# Fitting a helical minibinder to a phage tail terminator-like protein

A protein surface built largely from β-strands poses an awkward chemical problem: small nonpolar side chains lie among hydroxyls, amides and charges, and a binder pays for stripping water from any polar group it covers. The target here, a phage tail terminator-like protein from Bradyrhizobium, offered such a site, bordered by loops.

Target sequence: MARQAVIDAVKARLGDVFNGCPVLDQDTTAQGAADGSMYLVLQFPVANERQITIGAPGANLWREEGAFRLVLSVRTGDPLAPATTLIDQARAIFRGKQFAGVTTFAPSPAVQGDPQFVGGTRVELSSAVPYQSDFFA

Starting binder sequence: DDEEEEVERLVEEFREAIRQGKPKEAKEVFFKIFDLAKKSGDEDIGKRFFIALNEFVDFLKRNQ

In silico complex, binder last:
């Protein structure tokens, strides 16, 4: 799982520049969809840490590498054009950026989930954003 | 091109590690795919990275 510093940096950047719909995380996901409106879910499914310098204990540069997912959830039957616009905007926020000690690379093209596999009441548009974050430890 | 051939080879190696139930090997190969996605803005490499990420997450869930 990503370090909290990375999670906080990505959430803060979304909060600063993304206002097209509510942004939910694992702590708020159950509460954010009561009216069936569109929302963006931020997930951190994978991370790895490796030492990139050889030095004394506590005196090394480490690199976290991983991906986070931008998952836009939309009510089945609603028009998709607003959703494709919002996922494009969310992806652009992280395309080749550096912020708060995080570097994000090219977000994957957005993929629409098959309604059969997501429970039928929601349509998901998602993208994976590769990132790295260096830290001293 | 060379990057697309490389990512195809890595995806096959990655899926073979998954089939053999080798989480360390699968992780190593996944991060080679990650390195290509990090360097490339190519749409096809980005799609393969996204698919590989989903396959890796599913594999880790099955092997807990």
């Amino acid at each position: 799982m990503a370090r909290q510093a990375v999670i906080d940096a990505v959430k803060a950047r979304l909060g600063d520049v993304f206002n097209g719909c509510p942004v939910l995380d694992q702590d708020t996901t159950a509460q954010g969809a009561a009216d069936g409106s569109m929302y963006l879910v931020l997930q951190f499914p994978v991370a790895n840490e490796r030492q990139i310098t050889i030095g004394a204990p506590g005196a090394n540069l480490w690199r976290e590498e991983g991906a986070f997912r931008l998952v836009l959830s939309v009510r089945t039957g609603d028009p998709l054009a607003p959703a494709t616009t919002l996922i494009d905007q969310a992806r652009a926020i992280f395309r080749g950026k550096q912020f708060a000690g995080v570097t994000t690379f090219a977000p994957s093209p957005a993929v629409q989930g098959d309604p059969q596999f997501v429970g039928g009441t929601r349509v998901e548009l998602s993208s994976a954003v590769p990132y790295q974050s260096d830290f001293f430890a | 091109d060379d990057e697309e051939e490389e990512v195809e080879r890595l995806v096959e190696e990655f899926r073979e590690a998954i089939r053999q139930g080798k989480p360390k090997e699968a992780k190593e190969v996944f991060f080679k795919i990650f390195d290509l996605a990090k360097k490339s803005g190519d749409e096809d490499i980005g799609k393969r990275f996204f698919i590989a990420l989903n396959e890796f997450v599913d594999f880790l869930k099955r092997n807990q």

The 64-residue binder met this site with its second and third helices. All structures and binding outcomes described here were computed predictions, not measurements. Each trial was compared with the baseline, the best design up to that point.

## Trial 1: Phe50His

As a variant of the starting design, Phe50His was predicted to be a stronger binder. On helix 3, the phenylalanine had rested against the target's Val111, Ser126, Ser127 and Ala128. Histidine gave up Val111 but hydrogen-bonded to target Ser108 and Ser126, so a polar ring probably suited this serine-rich patch better. The change entered the baseline.

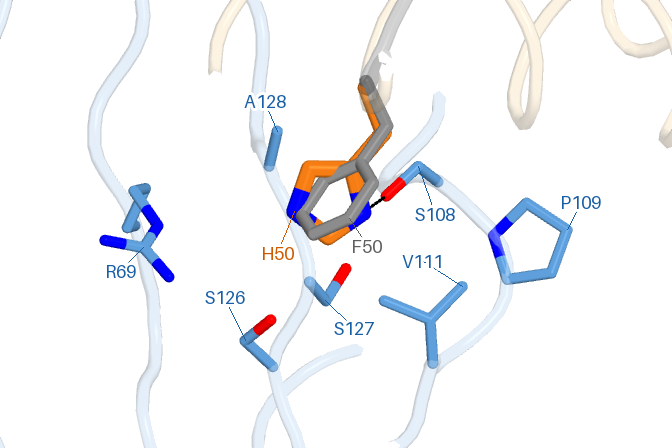
Phe50His, with the old side chain gray, the new one orange, and target residues including Ser108, Val111 and Ser126 blue. Here and below, any dashes link polar atoms that lie close in one sampled model; a bond that most other predictions lack is treated as absent in the text.

## Trial 2: His50Lys

Variant His50Lys showed a loss in computed affinity. Lysine kept the hydrogen bond to target Ser126 but not the one to Ser108, and binder Leu53 lost touch with target Arg69. A flexible chain ending in one amine may have bridged the serines less well than a ring with two nitrogens. His50 stayed.

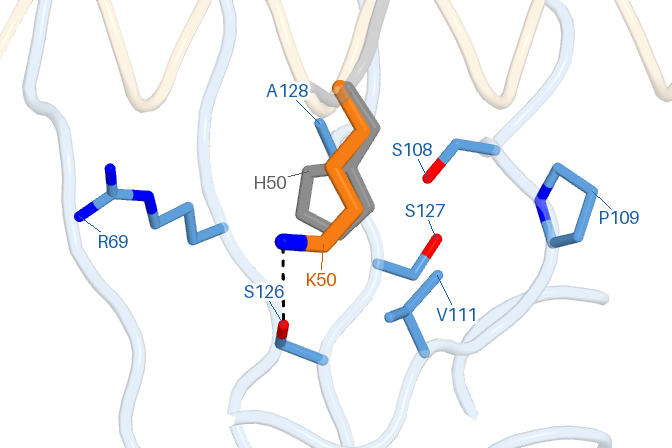
His50Lys beside target Arg69, Ser108 and Ser126.

## Trial 3: Phe30Ala/Phe34Gln/Ser40Ala/Glu43Pro

Introducing Phe30Ala/Phe34Gln/Ser40Ala/Glu43Pro sharply decreased predicted affinity, and the binder could no longer be placed reliably. On helix 2, Phe30 had covered target Val46, and Phe34 target Glu65, Gly66 and Pro130. Binder Glu43 had touched target Pro109, while the loop residue Ser40 had no lasting partner. Lost aromatic surface or a proline in helix 3 could have been responsible, but the effects were not separable. The set was dropped.

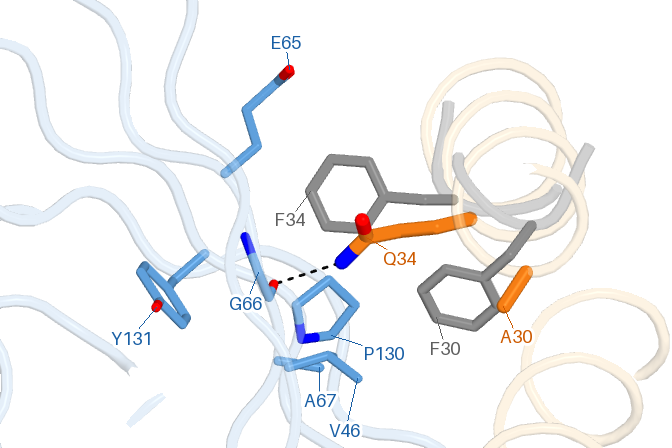
Phe34Gln and Phe30Ala with target Val46, Glu65, Gly66 and Pro130.

## Trial 4: Phe49Gln

With Phe49Gln, the modelled association seemed to deteriorate severely, leaving no dependable bound arrangement. The helix 3 phenylalanine had lain over target Ala67, Ala128 and Pro130. A smaller, polar amide was presumably a poor cover for those nonpolar groups, and Phe49 was retained.

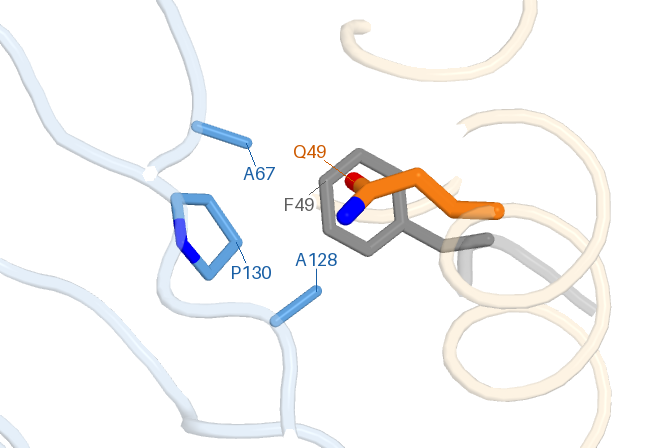
Phe49Gln with target Ala67, Ala128 and Pro130.

## Trial 5: Glu43Gln

In the Glu43Gln variant, predicted binding was about as strong as in the baseline. Both side chains leaned on target Pro109, suggesting that this contact did not need a negative charge. The baseline kept glutamate.

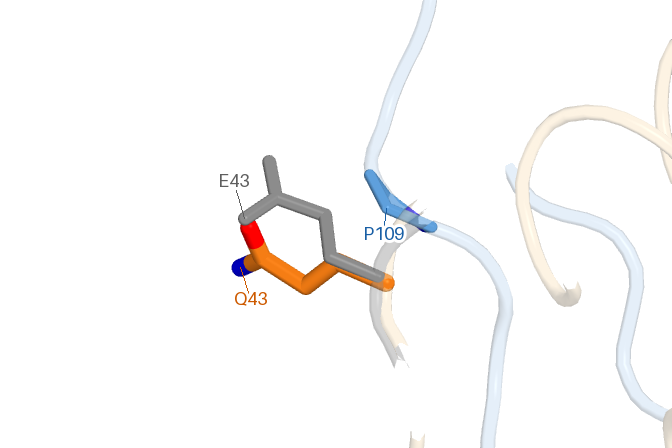
Glu43Gln next to target Pro109.

## Trial 6: Phe34Pro

Phe34Pro was predicted to be a far weaker binder than the baseline. The ring had spanned target Glu65, Gly66 and Pro130, whereas the variant gave no trustworthy complex. Proline has little reach and lacks a backbone amide hydrogen, so it may have both uncovered the patch and distorted helix 2. It was discarded.

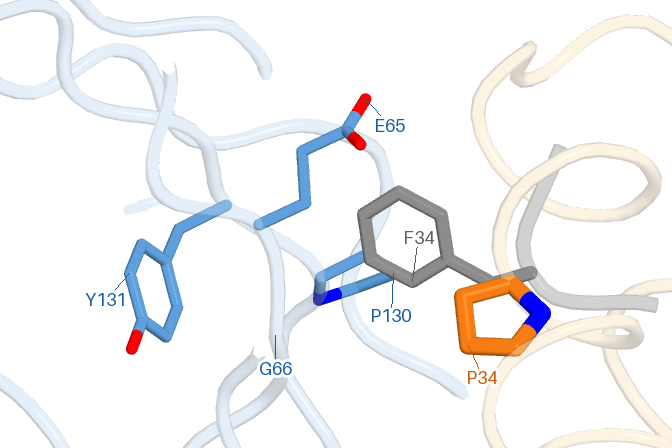
Phe34Pro with target Glu65, Gly66, Pro130 and Tyr131.

## Trial 7: Asn54Pro

Variant Asn54Pro showed a large loss in computed affinity and was not kept. Asparagine had only grazed target Arg69, and proline found no stable partner. Elsewhere, binder Phe31 lost target Glu65 and binder Leu53 lost target Ala67. The damage probably came from disturbing helix 3, which would have shifted other side chains.

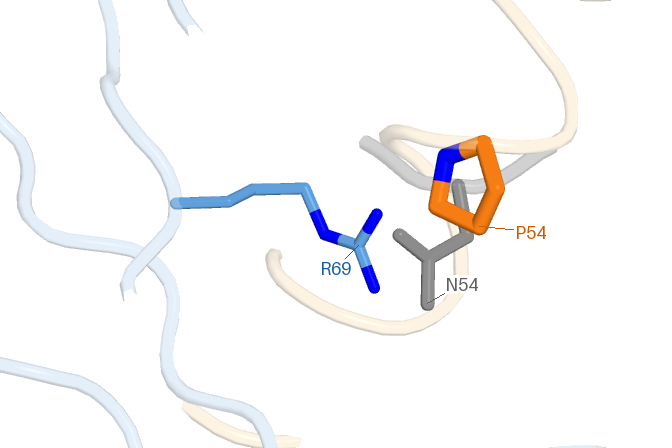
Asn54Pro near target Arg69.

## Trial 8: Lys38Arg

Introducing Lys38Arg decreased predicted affinity. From helix 2, lysine had formed a salt bridge with target Glu65 and a hydrogen bond with Gln132 while lying against Phe105. Arginine preserved only the Phe105 contact. Although the charge was the same, its broad guanidinium group apparently fitted these polar partners less well. Lys38 remained.

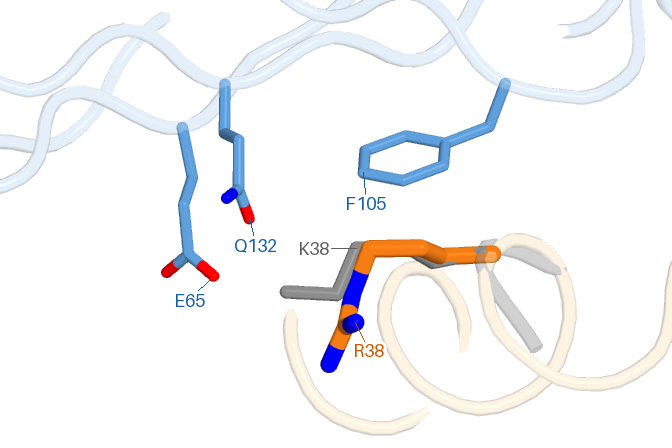
Lys38Arg with target Glu65, Phe105 and Gln132.

## Trial 9: Phe49Arg

With Phe49Arg, the modelled association seemed to hold. Arginine kept target Pro130 but left Ala67 and Ala128. Across the interface, the binder gained contacts with target Val111 and Arg69 and a hydrogen bond from its Asn54 to target Ser126, while losing packing against target Asn48 and Pro109.

These exchanges, along with arginine's longer hydrocarbon stem, may explain why it was tolerated where glutamine was not. With no clear gain, Phe49 stayed.

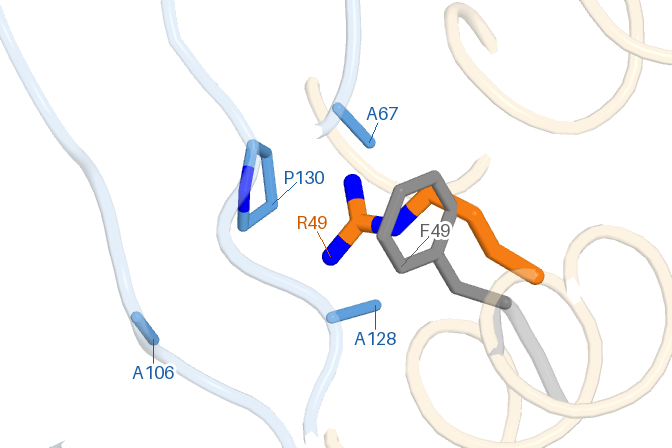
Phe49Arg with target Ala67, Ala106, Ala128 and Pro130.

## Trial 10: Glu43Asp

In the Glu43Asp variant, predicted binding was stronger than in the baseline. Aspartate touched target Pro109 just as glutamate and glutamine had, so the contacts did not explain the gain. Asp43 was carried forward alongside His50.

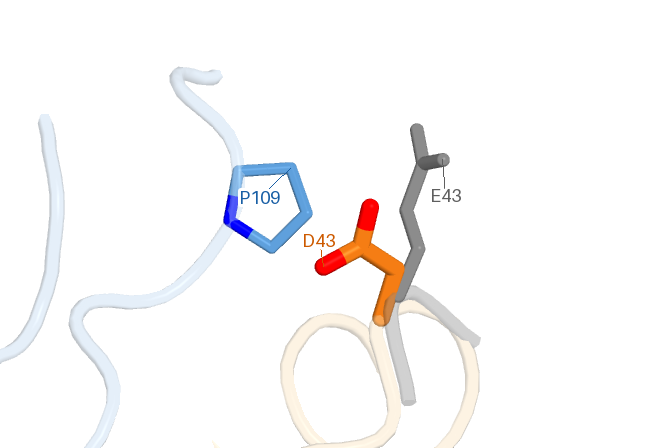
Glu43Asp next to target Pro109.

## Trial 11: Phe56Asp

As a variant of the baseline, Phe56Asp was a much weaker binder in the prediction. The helix 3 ring had covered target Val46. Aspartate made no persistent contact, and binder Leu53 lost that valine too. A short, strongly hydrated carboxylate was probably ill suited to this hydrophobic cluster, and the change was rejected.

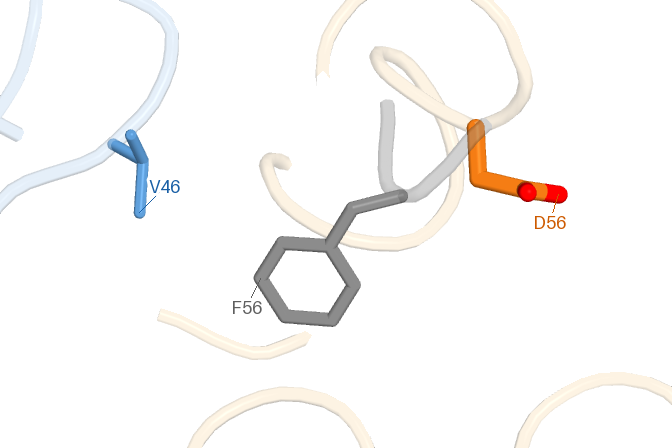
Phe56Asp near target Val46.

## Trial 12: Phe34Leu

Variant Phe34Leu showed a gain in computed affinity. Leucine kept target Gly66 but lost Glu65 and Pro130, and binder Phe31 lost target Val46. Meanwhile, binder Lys38 settled against target Gln132 and no longer sat near the like-charged target Arg63.

Unlike proline, leucine favors a helix, and its smaller nonpolar side chain may have allowed neighbors to sit better. Leu34 joined the baseline.

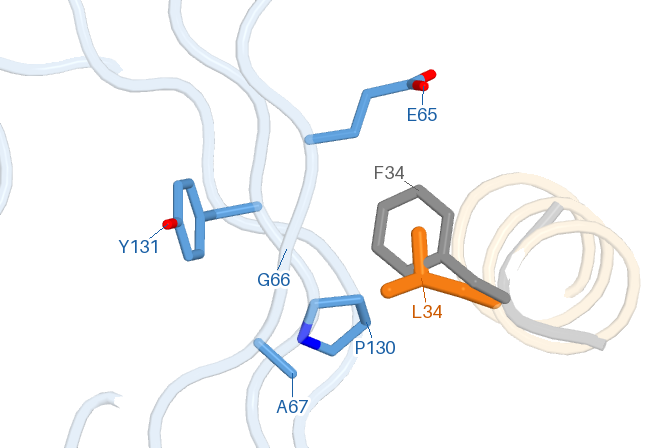
Phe34Leu with target Glu65, Gly66, Ala67 and Pro130.

## Trial 13: Gly41Ala/Lys47Leu/Ile51Ala/Val57Ser

Introducing Gly41Ala/Lys47Leu/Ile51Ala/Val57Ser increased predicted affinity. In the binder's loop, Ala41 brushed target Ala106 as glycine had. On helix 3, Leu47 took over lysine's contact with target Pro109, position 51 still had no regular partner, and Ser57 only skimmed target Pro45, where valine had pressed against it.

Binder Phe31 regained target Val46, binder Leu34 reached target Glu65 and Pro130, and binder His50 lost its packing against target Ser108. Leucine may have suited the nonpolar proline ring, but no single change could be credited. All four were adopted.

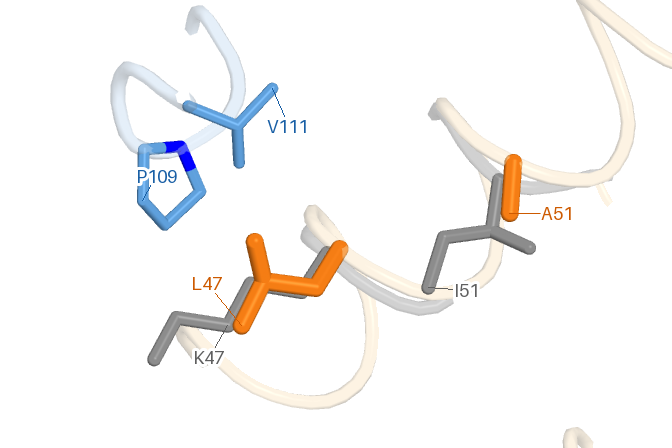
Lys47Leu and Ile51Ala with target Pro109 and Val111.

## Trial 14: Phe30Ile/Phe31Ile/Leu53Ile/Phe56Leu

With Phe30Ile/Phe31Ile/Leu53Ile/Phe56Leu, the modelled association seemed to deteriorate greatly. Binder Ile30 still reached target Val46, but binder Leu56 did not. Ile31 retained only target Asn48, and Ile53 lost target Ala67. Among other shifts, binder Lys27 lost its hydrogen bond to target Asn48. All four replacements were hydrophobic, so size and shape probably mattered, though none could be blamed alone. The baseline stood.

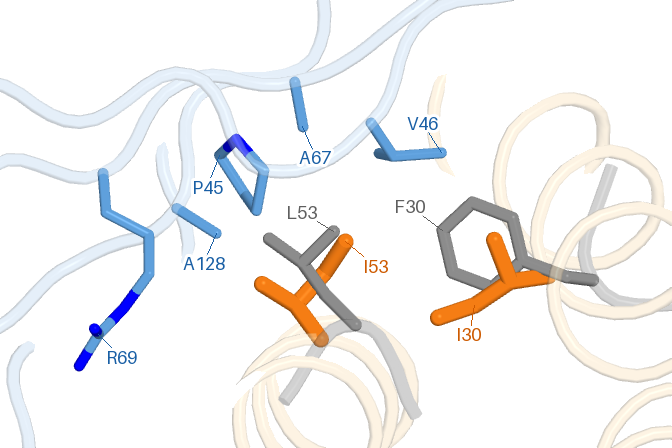
Leu53Ile and Phe30Ile with target Pro45, Val46, Ala67 and Arg69.

## Trial 15: Ser57Lys

In the Ser57Lys variant, predicted binding was weaker than in the baseline. Serine had scarcely reached target Pro45, whereas lysine lay against both Pro45 and Arg69. This brought two positive charges together, and binder His50 lost a hydrogen bond it had by then formed with that arginine. Repulsion plausibly outweighed the added contact, and Ser57 stayed.

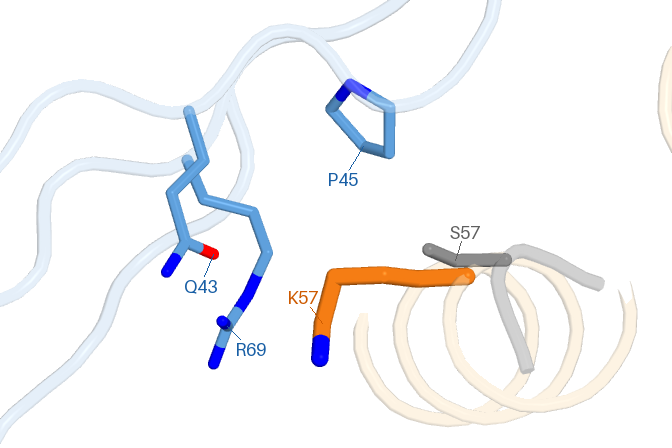
Ser57Lys with target Gln43, Pro45 and Arg69.

## Trial 16: Leu53Asn

Leu53Asn was predicted to be a weaker binder than the baseline. Leucine had spanned target Pro45, Val46, Ala67 and Arg69, while asparagine touched only Ala128. Binder His50 also traded its hydrogen bonds with target Arg69 and Ser108 for one to the backbone of Ser126. The polar amide likely could not replace leucine's broad nonpolar contact, and Leu53 was kept.

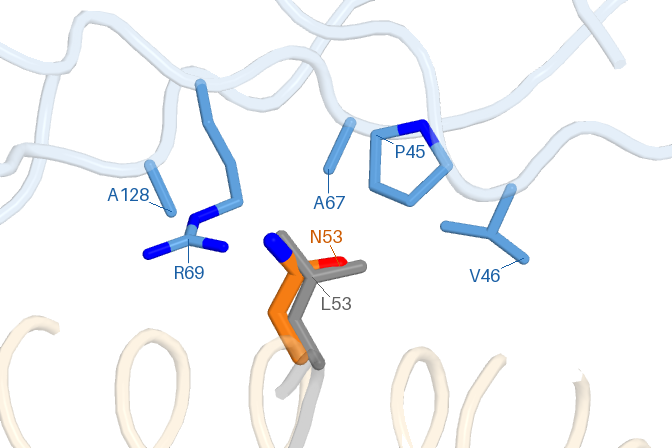
Leu53Asn with target Pro45, Val46, Ala67, Arg69 and Ala128.

## The resulting design

The best design came from trial 13 and was predicted to bind far better than the start. It carried Phe34Leu/Gly41Ala/Glu43Asp/Lys47Leu/Phe50His/Ile51Ala/Val57Ser.

Final binder sequence: DDEEEEVERLVEEFREAIRQGKPKEAKEVFFKILDLAKKSADDDIGLRFHAALNEFSDFLKRNQ

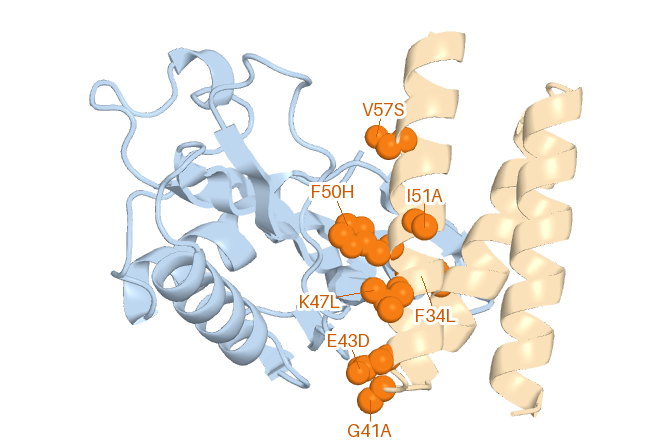
The final complex, with the target pale blue, the binder pale orange, and side chains that differ from the start as orange spheres.

## What this target wanted from a binder

The predictions favored well-fitted nonpolar cover around target Val46, supplied by binder Leu53 and Phe56 together with Phe30 and Phe31, although the latter pair was tested only in combinations. Near target Gly66 and Pro130, they preferred leucine at binder position 34. Position 49 accepted phenylalanine or arginine, but not glutamine.

At the polar patches, they favored binder His50 for target Ser108 and Arg69, and binder Lys38 for target Glu65 and Gln132. Beside target Pro109, aspartate was preferred at binder position 43, while Leu47 was supported only as part of a group.

The predictions argued against proline within the binding helices, small polar residues at binder positions 53 and 56, lysine at position 57 beside target Arg69, and reshaping the whole hydrophobic cluster at once.